# Side-chain replacements in a minibinder against phasin

The target was phasin from Alphaproteobacteria: MATDKSGFEVPEQMREMAEKSVDQARQAFDEFISVTQKAVSSAEEGATAVQSGASDIQRKSLSYAEENIEAAFGFAQSLVKAKDMEEMSALQQDFMKKQMETLGEQSRELSDRAVKAAQDAGESAKS

The starting binder was: EEESSFFERFMEFFAKLFEKTTKKTREIEKKEKDFGKIPRPTPDGSSPEDLAVAAQEIQMDFNRALMEFL

Structure prediction before any mutation:
């Protein structure tokens, strides 16, 4: 029967459960990234110049996925702690702005690396 | 009631994400732990390309679900 002026009333136990769910998903993702980076490192030990360029792009893609998901988990944790709809809206706007800027930077970096890898492969073919 | 529905869907989304990520991680770990060091990456989901795709899929699923709440 919580009908106060916040209008956004959630039992503390439900907030704790949501926070725990985010934390568990974060831990599972951290483990996934660790195992994936190990697998990539193993593949790099036998890589050629062409394979090294492709592996660099894949490693960078994994690093960007980690950054994006960390930002998303941080956002999710902030949402759980928001006290009203105005705070939630502000958090959403800030997250969207930052993520659009980050995605633009990441896309440009991956494109630059792909172009460089193609150039290096073309130079090797010429030699 | 809207608040409750929001947190319920929020928790359901993260529970699904947790299951998906854990399942994928166990598949990768099972190959490495069962055989110690697996010397040959194959295109069966343990290659660097397949691992990068799997990470991108998880990222896209997460961003899409967050956009539904935004």
């Amino acid at each position: 029967m919580a009908t106060d002026k916040s209008g956004f009333e959630v039992p503390e136990q439900m907030r704790e459960m949501a926070e725990k769910s985010v934390d568990q998903a974060r831990q599972a993702f951290d483990e996934f990234i660790s195992v994936t980076q190990k697998a990539v490192s193993s593949a790099e030990e036998g890589a050629t110049a062409v394979q090294s360029g492709a592996s660099d792009i894949q490693r960078k893609s994994l690093s960007y996925a980690e950054e994006n998901i960390e930002a998303a988990f941080g956002f999710a944790q902030s949402l759980v702690k928001a006290k009203d709809m105005e705070e939630m809206s502000a958090l959403q706007q800030d997250f969207m702005k930052k993520q659009m800027e980050t995605l633009g930077e990441q896309s440009r970096e991956l494109s630059d690396r792909a172009v460089k890898a193609a150039q290096d492969a073309g130079e090797s073919a010429k030699s | 009631e809207e608040e409750s529905s929001f947190f319920e869907r929020f928790m359901e989304f993260f529970a699904k994400l947790f299951e998906k990520t854990t399942k994928k991680t166990r598949e990768i770990e099972k190959k490495e732990k069962d055989f110690g060091k697996i010397p040959r990456p194959t295109p069966d989901g343990s290659s660097p390309e397949d691992l990068a795709v799997a990470a991108q899929e998880i990222q896209m699923d997460f961003n899409r679900a967050l956009m539904e709440f935004l």

Every structure and binding outcome described here came from computation, and none was measured.

1. With lysine in place of the binder's Asp44 and phenylalanine in place of Met67, predicted binding improved. The starting design had no reliable placement on the target, but now Phe67, on the second helix, lay against target Phe95 and Met96, while Lys44, in a loop, made no lasting contact. The aromatic ring in hydrophobic company was the likelier contributor, though neither replacement was tested alone. This design became the parent.

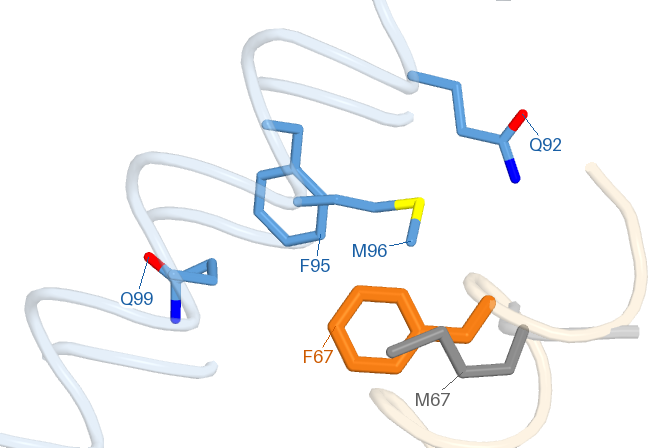
Phenylalanine in place of Met67, with the old side chain gray, the new one orange, and target Gln92, Phe95, Met96 and Gln99 blue. The close-ups each come from a single predicted structure, whose polar contacts are dashed; the description keeps to bonds found in a majority of the models.

2. In silico, leucine in place of Ala54 lowered affinity. The alanine, on the second helix, had only grazed target Phe32, and the variant could not be placed reliably. There may have been too little room for leucine. The parent was kept.

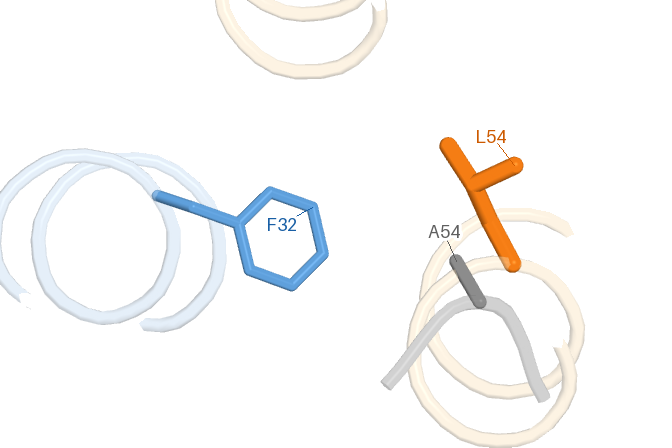
Leucine in place of Ala54, beside target Phe32.

3. The variant with glutamine in place of Thr25 and valine in place of Leu51 was predicted to bind far less avidly than the parent, and was dropped. On the first helix, Thr25 had met target Glu31, Phe32 and Val35; on the second, Leu51 had covered target Thr36, Ala39 and Val40. A longer polar group or a shortened hydrophobe could each have spoiled the fit, and no dependable complex emerged.

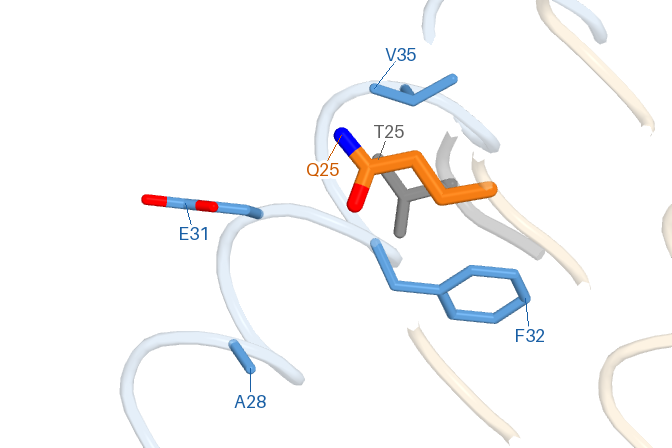
Glutamine in place of Thr25, near target Glu31, Phe32 and Val35.

4. Modelling placed lysine in place of Glu3, with arginine in place of Ile58, below the parent. Glu3 had rested on the target's loop at Gly7 and Phe8, and Ile58 on target Phe32. The variant's position was uncertain, perhaps because a charge had been forced into the hydrophobic contact at 58. Neither replacement was retained.

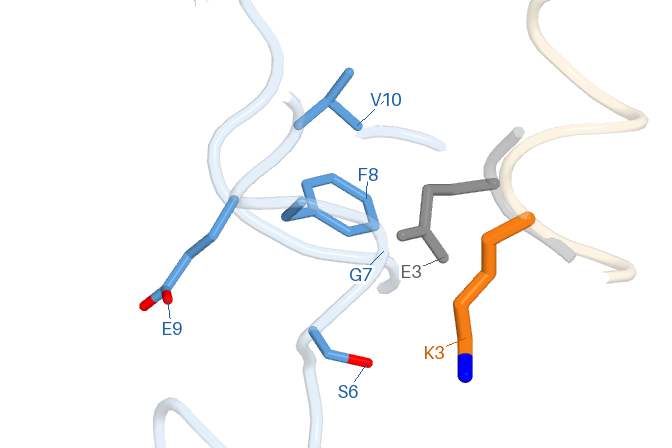
Lysine in place of Glu3, by target Gly7 and Phe8.

5. Computationally, the binder carrying leucine in place of Glu3 and serine in place of Ile28 compared unfavorably with the parent, which stayed. Ile28, on the first helix, had covered target Phe32 and Val35, which a small polar serine would do poorly. That offered an explanation, but with no settled complex, leucine's share was unknown.

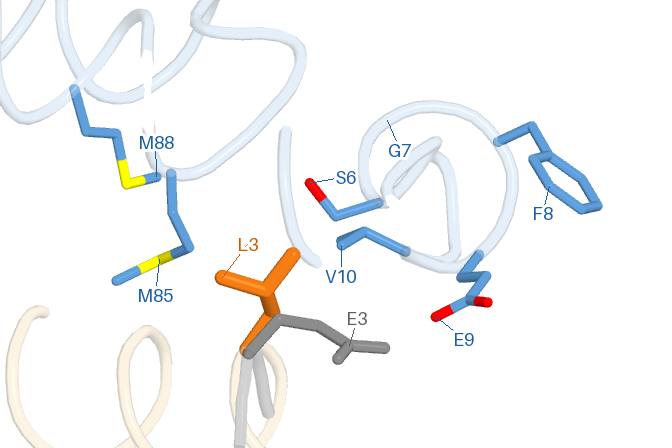
Leucine in place of Glu3, by target Gly7 and Phe8.

6. With histidine in place of Phe10 and phenylalanine in place of Leu70, predicted binding was far worse, and the pair was discarded. Phe10 had sat among target Val22, Ala76, Leu79 and Val80, an apolar patch ill suited to histidine. The terminal Leu70 had touched target Phe75, Leu79 and Gln92, where a ring may have been too bulky. The model found no convincing arrangement.

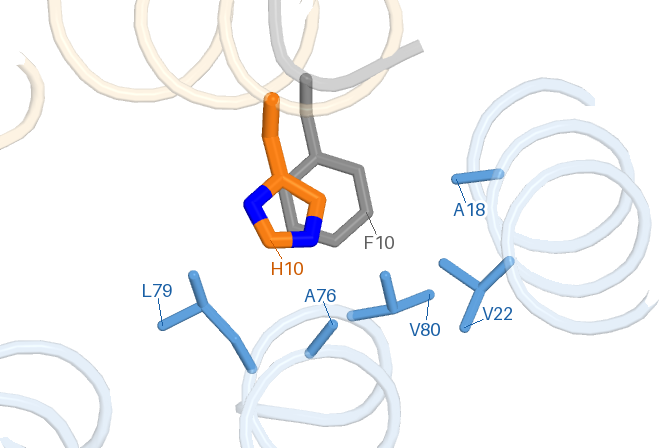
Histidine in place of Phe10, among target Val22, Ala76, Leu79 and Val80.

7. In silico, valine in place of both Met11 and Thr25 reduced affinity, so the parent stood. Met11 had stretched across target Met17, Ala18 and Ser21, and Thr25 had lain by target Glu31, Phe32 and Val35. Valine lacks the reach of the first and the hydroxyl of the second, and either loss might explain why the complex became ill defined.

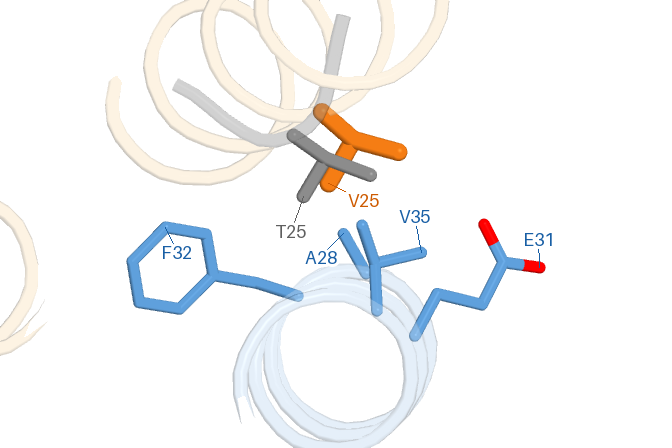
Valine in place of Thr25, near target Glu31, Phe32 and Val35.

8. The variant with leucine in place of Phe7 and valine in place of Ala52 was expected to bind about as well as the parent, and was not adopted. Phe7 had spanned target Val10, Met14, Ala18 and Val80; leucine kept only Met14, which the binder's Glu8 now also touched. Val52, like alanine, met target Gln58. Either the lost contacts mattered little or gains offset them.

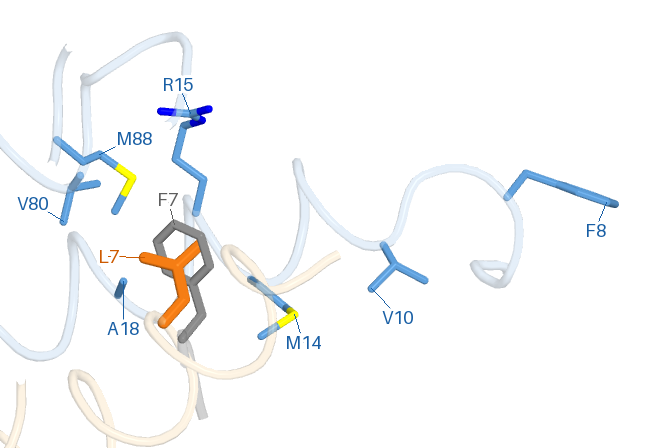
Leucine in place of Phe7, near target Val10, Met14, Ala18 and Val80.

9. Modelling put proline in place of Glu3, with valine in place of Ala52, above the parent. Pro3 gave up target Gly7 but kept Phe8, which the binder's Phe7 now reached too. Val52 stayed on target Gln58, and Leu51 lost target Thr36. Proline suits the start of a helix and may have steadied it, although valine could have contributed. Both were carried forward.

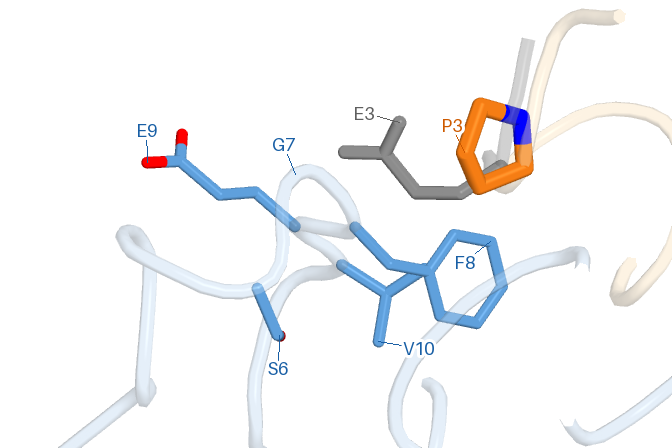
Proline in place of Glu3, by target Gly7 and Phe8.

10. Computationally, the binder carrying arginine in place of Val52 bound far less favorably than the parent. Arginine kept target Gln58 and added Ser61, but further along the helix Ile58 lost target Ile69 and Gln59 lost its hydrogen bond to target Asn68. The long, charged side chain seemed to have unseated the helix, and valine stayed.

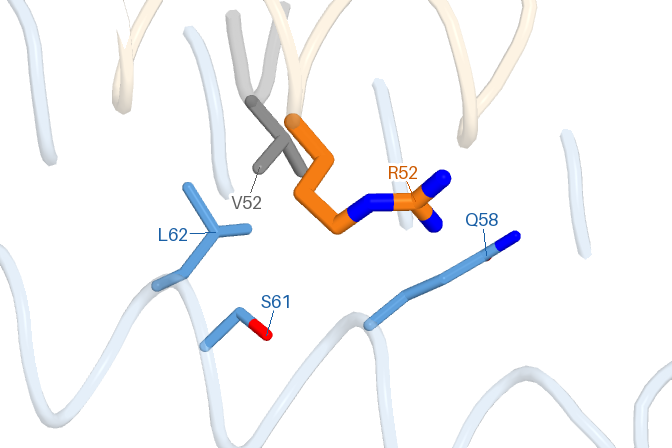
Arginine in place of Val52, near target Gln58 and Ser61.

11. With leucine in place of Phe62, predicted binding was better. Leucine met the same target residues as the ring: Ile69, Ala72 and Phe73. Meanwhile Ile58 gained target Phe29, and Leu66 exchanged target Phe95 for Ala72 and a backbone hydrogen bond to target Gln92. The smaller hydrophobe probably let the second helix settle more snugly. This became the parent.

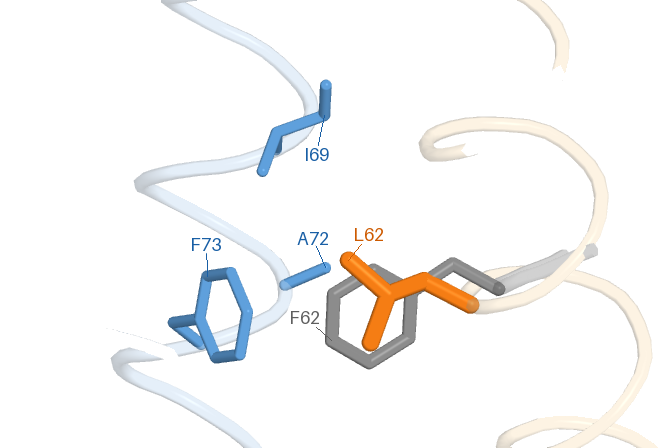
Leucine in place of Phe62, against target Ile69, Ala72 and Phe73.

12. In silico, phenylalanine in place of both Ala55 and Gln59 lowered affinity sharply. Ala55 had touched only target Phe32, whereas the ring also pressed on target residues including Phe29, Thr36, Ala65 and Ile69. Phe59 reached target Leu103 but could not hydrogen-bond to Asn68, and Leu66 lost its bond to target Gln92. The added contacts may have reflected crowding, and the parent was kept.

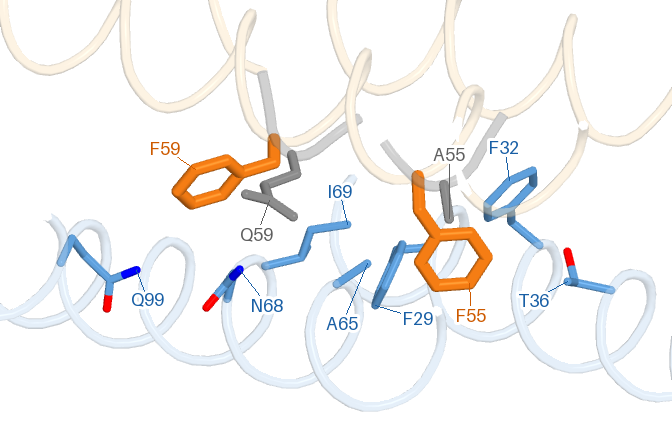
Phenylalanine in place of Ala55 and Gln59, near target Phe29, Phe32, Asn68 and Ile69.

13. The variant with phenylalanine in place of Ala55 and lysine in place of Leu66 was predicted to bind far less avidly, and was set aside. It had no trustworthy placement. Leu66 had lain on target Ala72 and Phe75, poor surroundings for a charge. Phe55 was shared with the previous step, which cast suspicion on bulk there without isolating it.

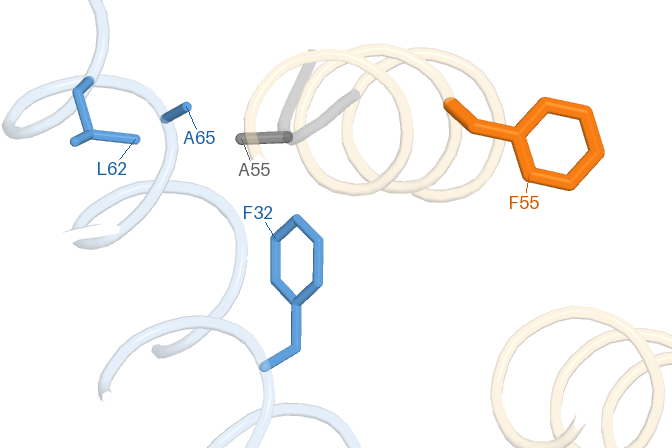
Phenylalanine in place of Ala55, laid onto the earlier design's pose beside target Phe32, Leu62 and Ala65.

14. Modelling placed methionine in place of Glu32 level with the parent. This first-helix residue kept target Ala39 and added Lys38, while Pro48 gained target Gln58. The position appeared peripheral and tolerant of either chemistry, and glutamate remained.

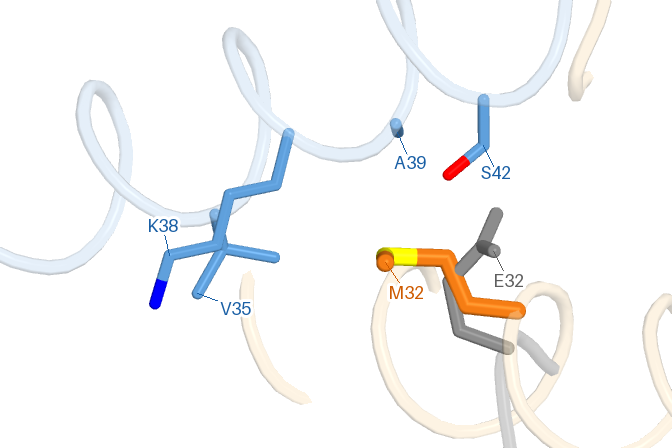
Methionine in place of Glu32, near target Lys38 and Ala39.

15. Computationally, the binder carrying asparagine in place of Glu2 and phenylalanine in place of Leu17 compared favorably with the parent, and succeeded it. Position 2 had no persistent contact before or after. Leu17 had touched target Phe73, and the ring extended to Ala25 as well, plausibly filling spare hydrophobic space, though it was not tested alone. Phe6 gained target Phe8, Asn63 formed a hydrogen bond to target Gln99, and Ile58 lost target Phe29.

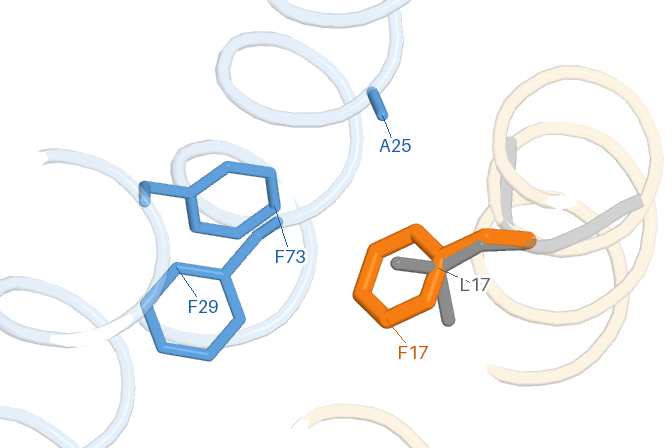
Phenylalanine in place of Leu17, near target Ala25, Phe29 and Phe73.

16. With arginine in place of Ala15 and serine in place of Gln59, predicted binding was essentially unaffected. Position 15 stayed clear of the target. Serine traded glutamine's hydrogen bond to target Asn68 for bonds to the target backbone at Ala65 and Ile69. Phe17 and Pro48 gained contacts while Thr21 and Thr25 slipped off target Phe32, so the changes may have cancelled. The parent stayed.

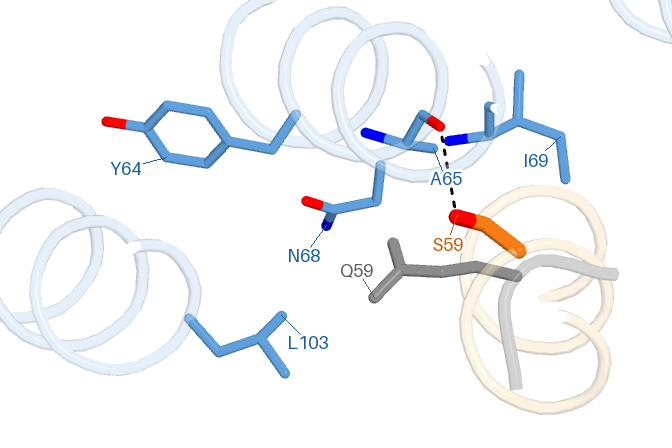
Serine in place of Gln59, near target Ala65, Asn68 and Ile69.

17. In silico, leucine in place of Phe14 lowered affinity, and it was not kept. The ring had bridged target Ser21, Val22 and Ala25 on one side and Phe73 and Ala76 on the other; leucine held only the first group. Ile58 regained target Phe29, but Phe6 and Phe7 lost target Phe8, and Met11 lost target Ser21. The ring's full span seemed necessary to seat the first helix.

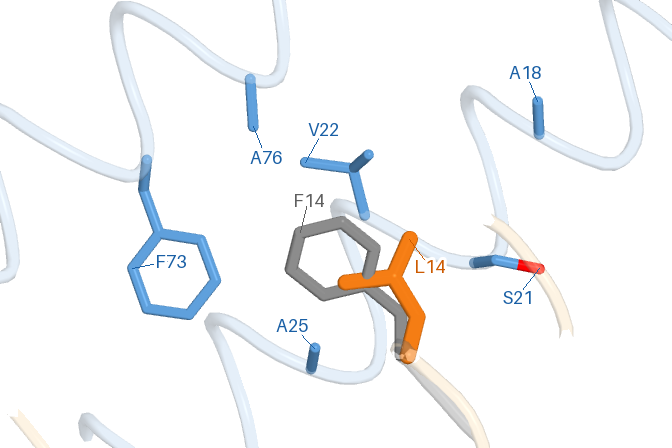
Leucine in place of Phe14, among target Ser21, Val22, Ala25, Phe73 and Ala76.

The best design came from step 15 and carried Asn2, Pro3, Phe17, Lys44, Val52, Leu62 and Phe67. It had a well-defined modelled interface and was predicted to bind far better than the start: ENPSSFFERFMEFFAKFFEKTTKKTREIEKKEKDFGKIPRPTPKGSSPEDLVVAAQEIQMDLNRALFEFL

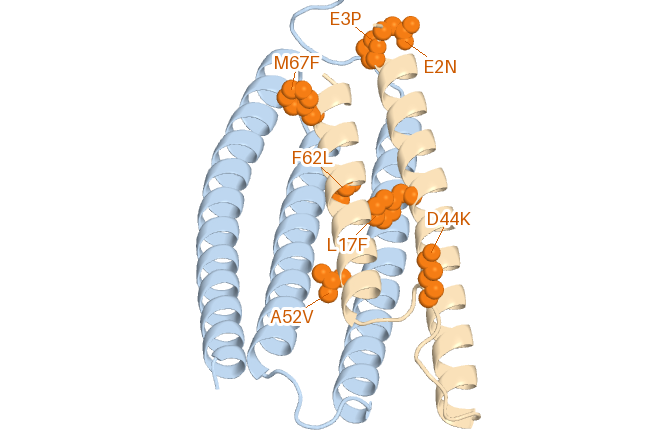
The final complex, with the target pale blue, the binder pale orange, and side chains that differ from the start as orange spheres.

The predictions favored a largely hydrophobic face on both binder helices, sized to each site. On the first, they favored phenylalanine at 10, 14 and 17, against the surface formed by target Val22, Ala25, Phe73, Ala76, Leu79 and Val80. Pro3 by target Phe8, Met11 along target Met17, and Thr25 and Ile28 by target Phe32 and Val35 completed that face.

On the second helix, they favored compact side chains at 52, 54 and 55, aliphatic ones at 51, 58 and 66, leucine over phenylalanine at 62, and phenylalanine at 67 by target Met96. Position 59 appeared to suit a hydrogen-bonding residue, either glutamine or serine, and Asn63 supplied a bond to target Gln99.

The clearest things to avoid, each modelled alone, were shrinking Phe14, leucine at 54 and arginine at 52. Paired replacements argued more tentatively against bulk at 55 and against polar or charged groups at 10, 28, 58 and 66. Additional contacts did not by themselves bring better predicted binding.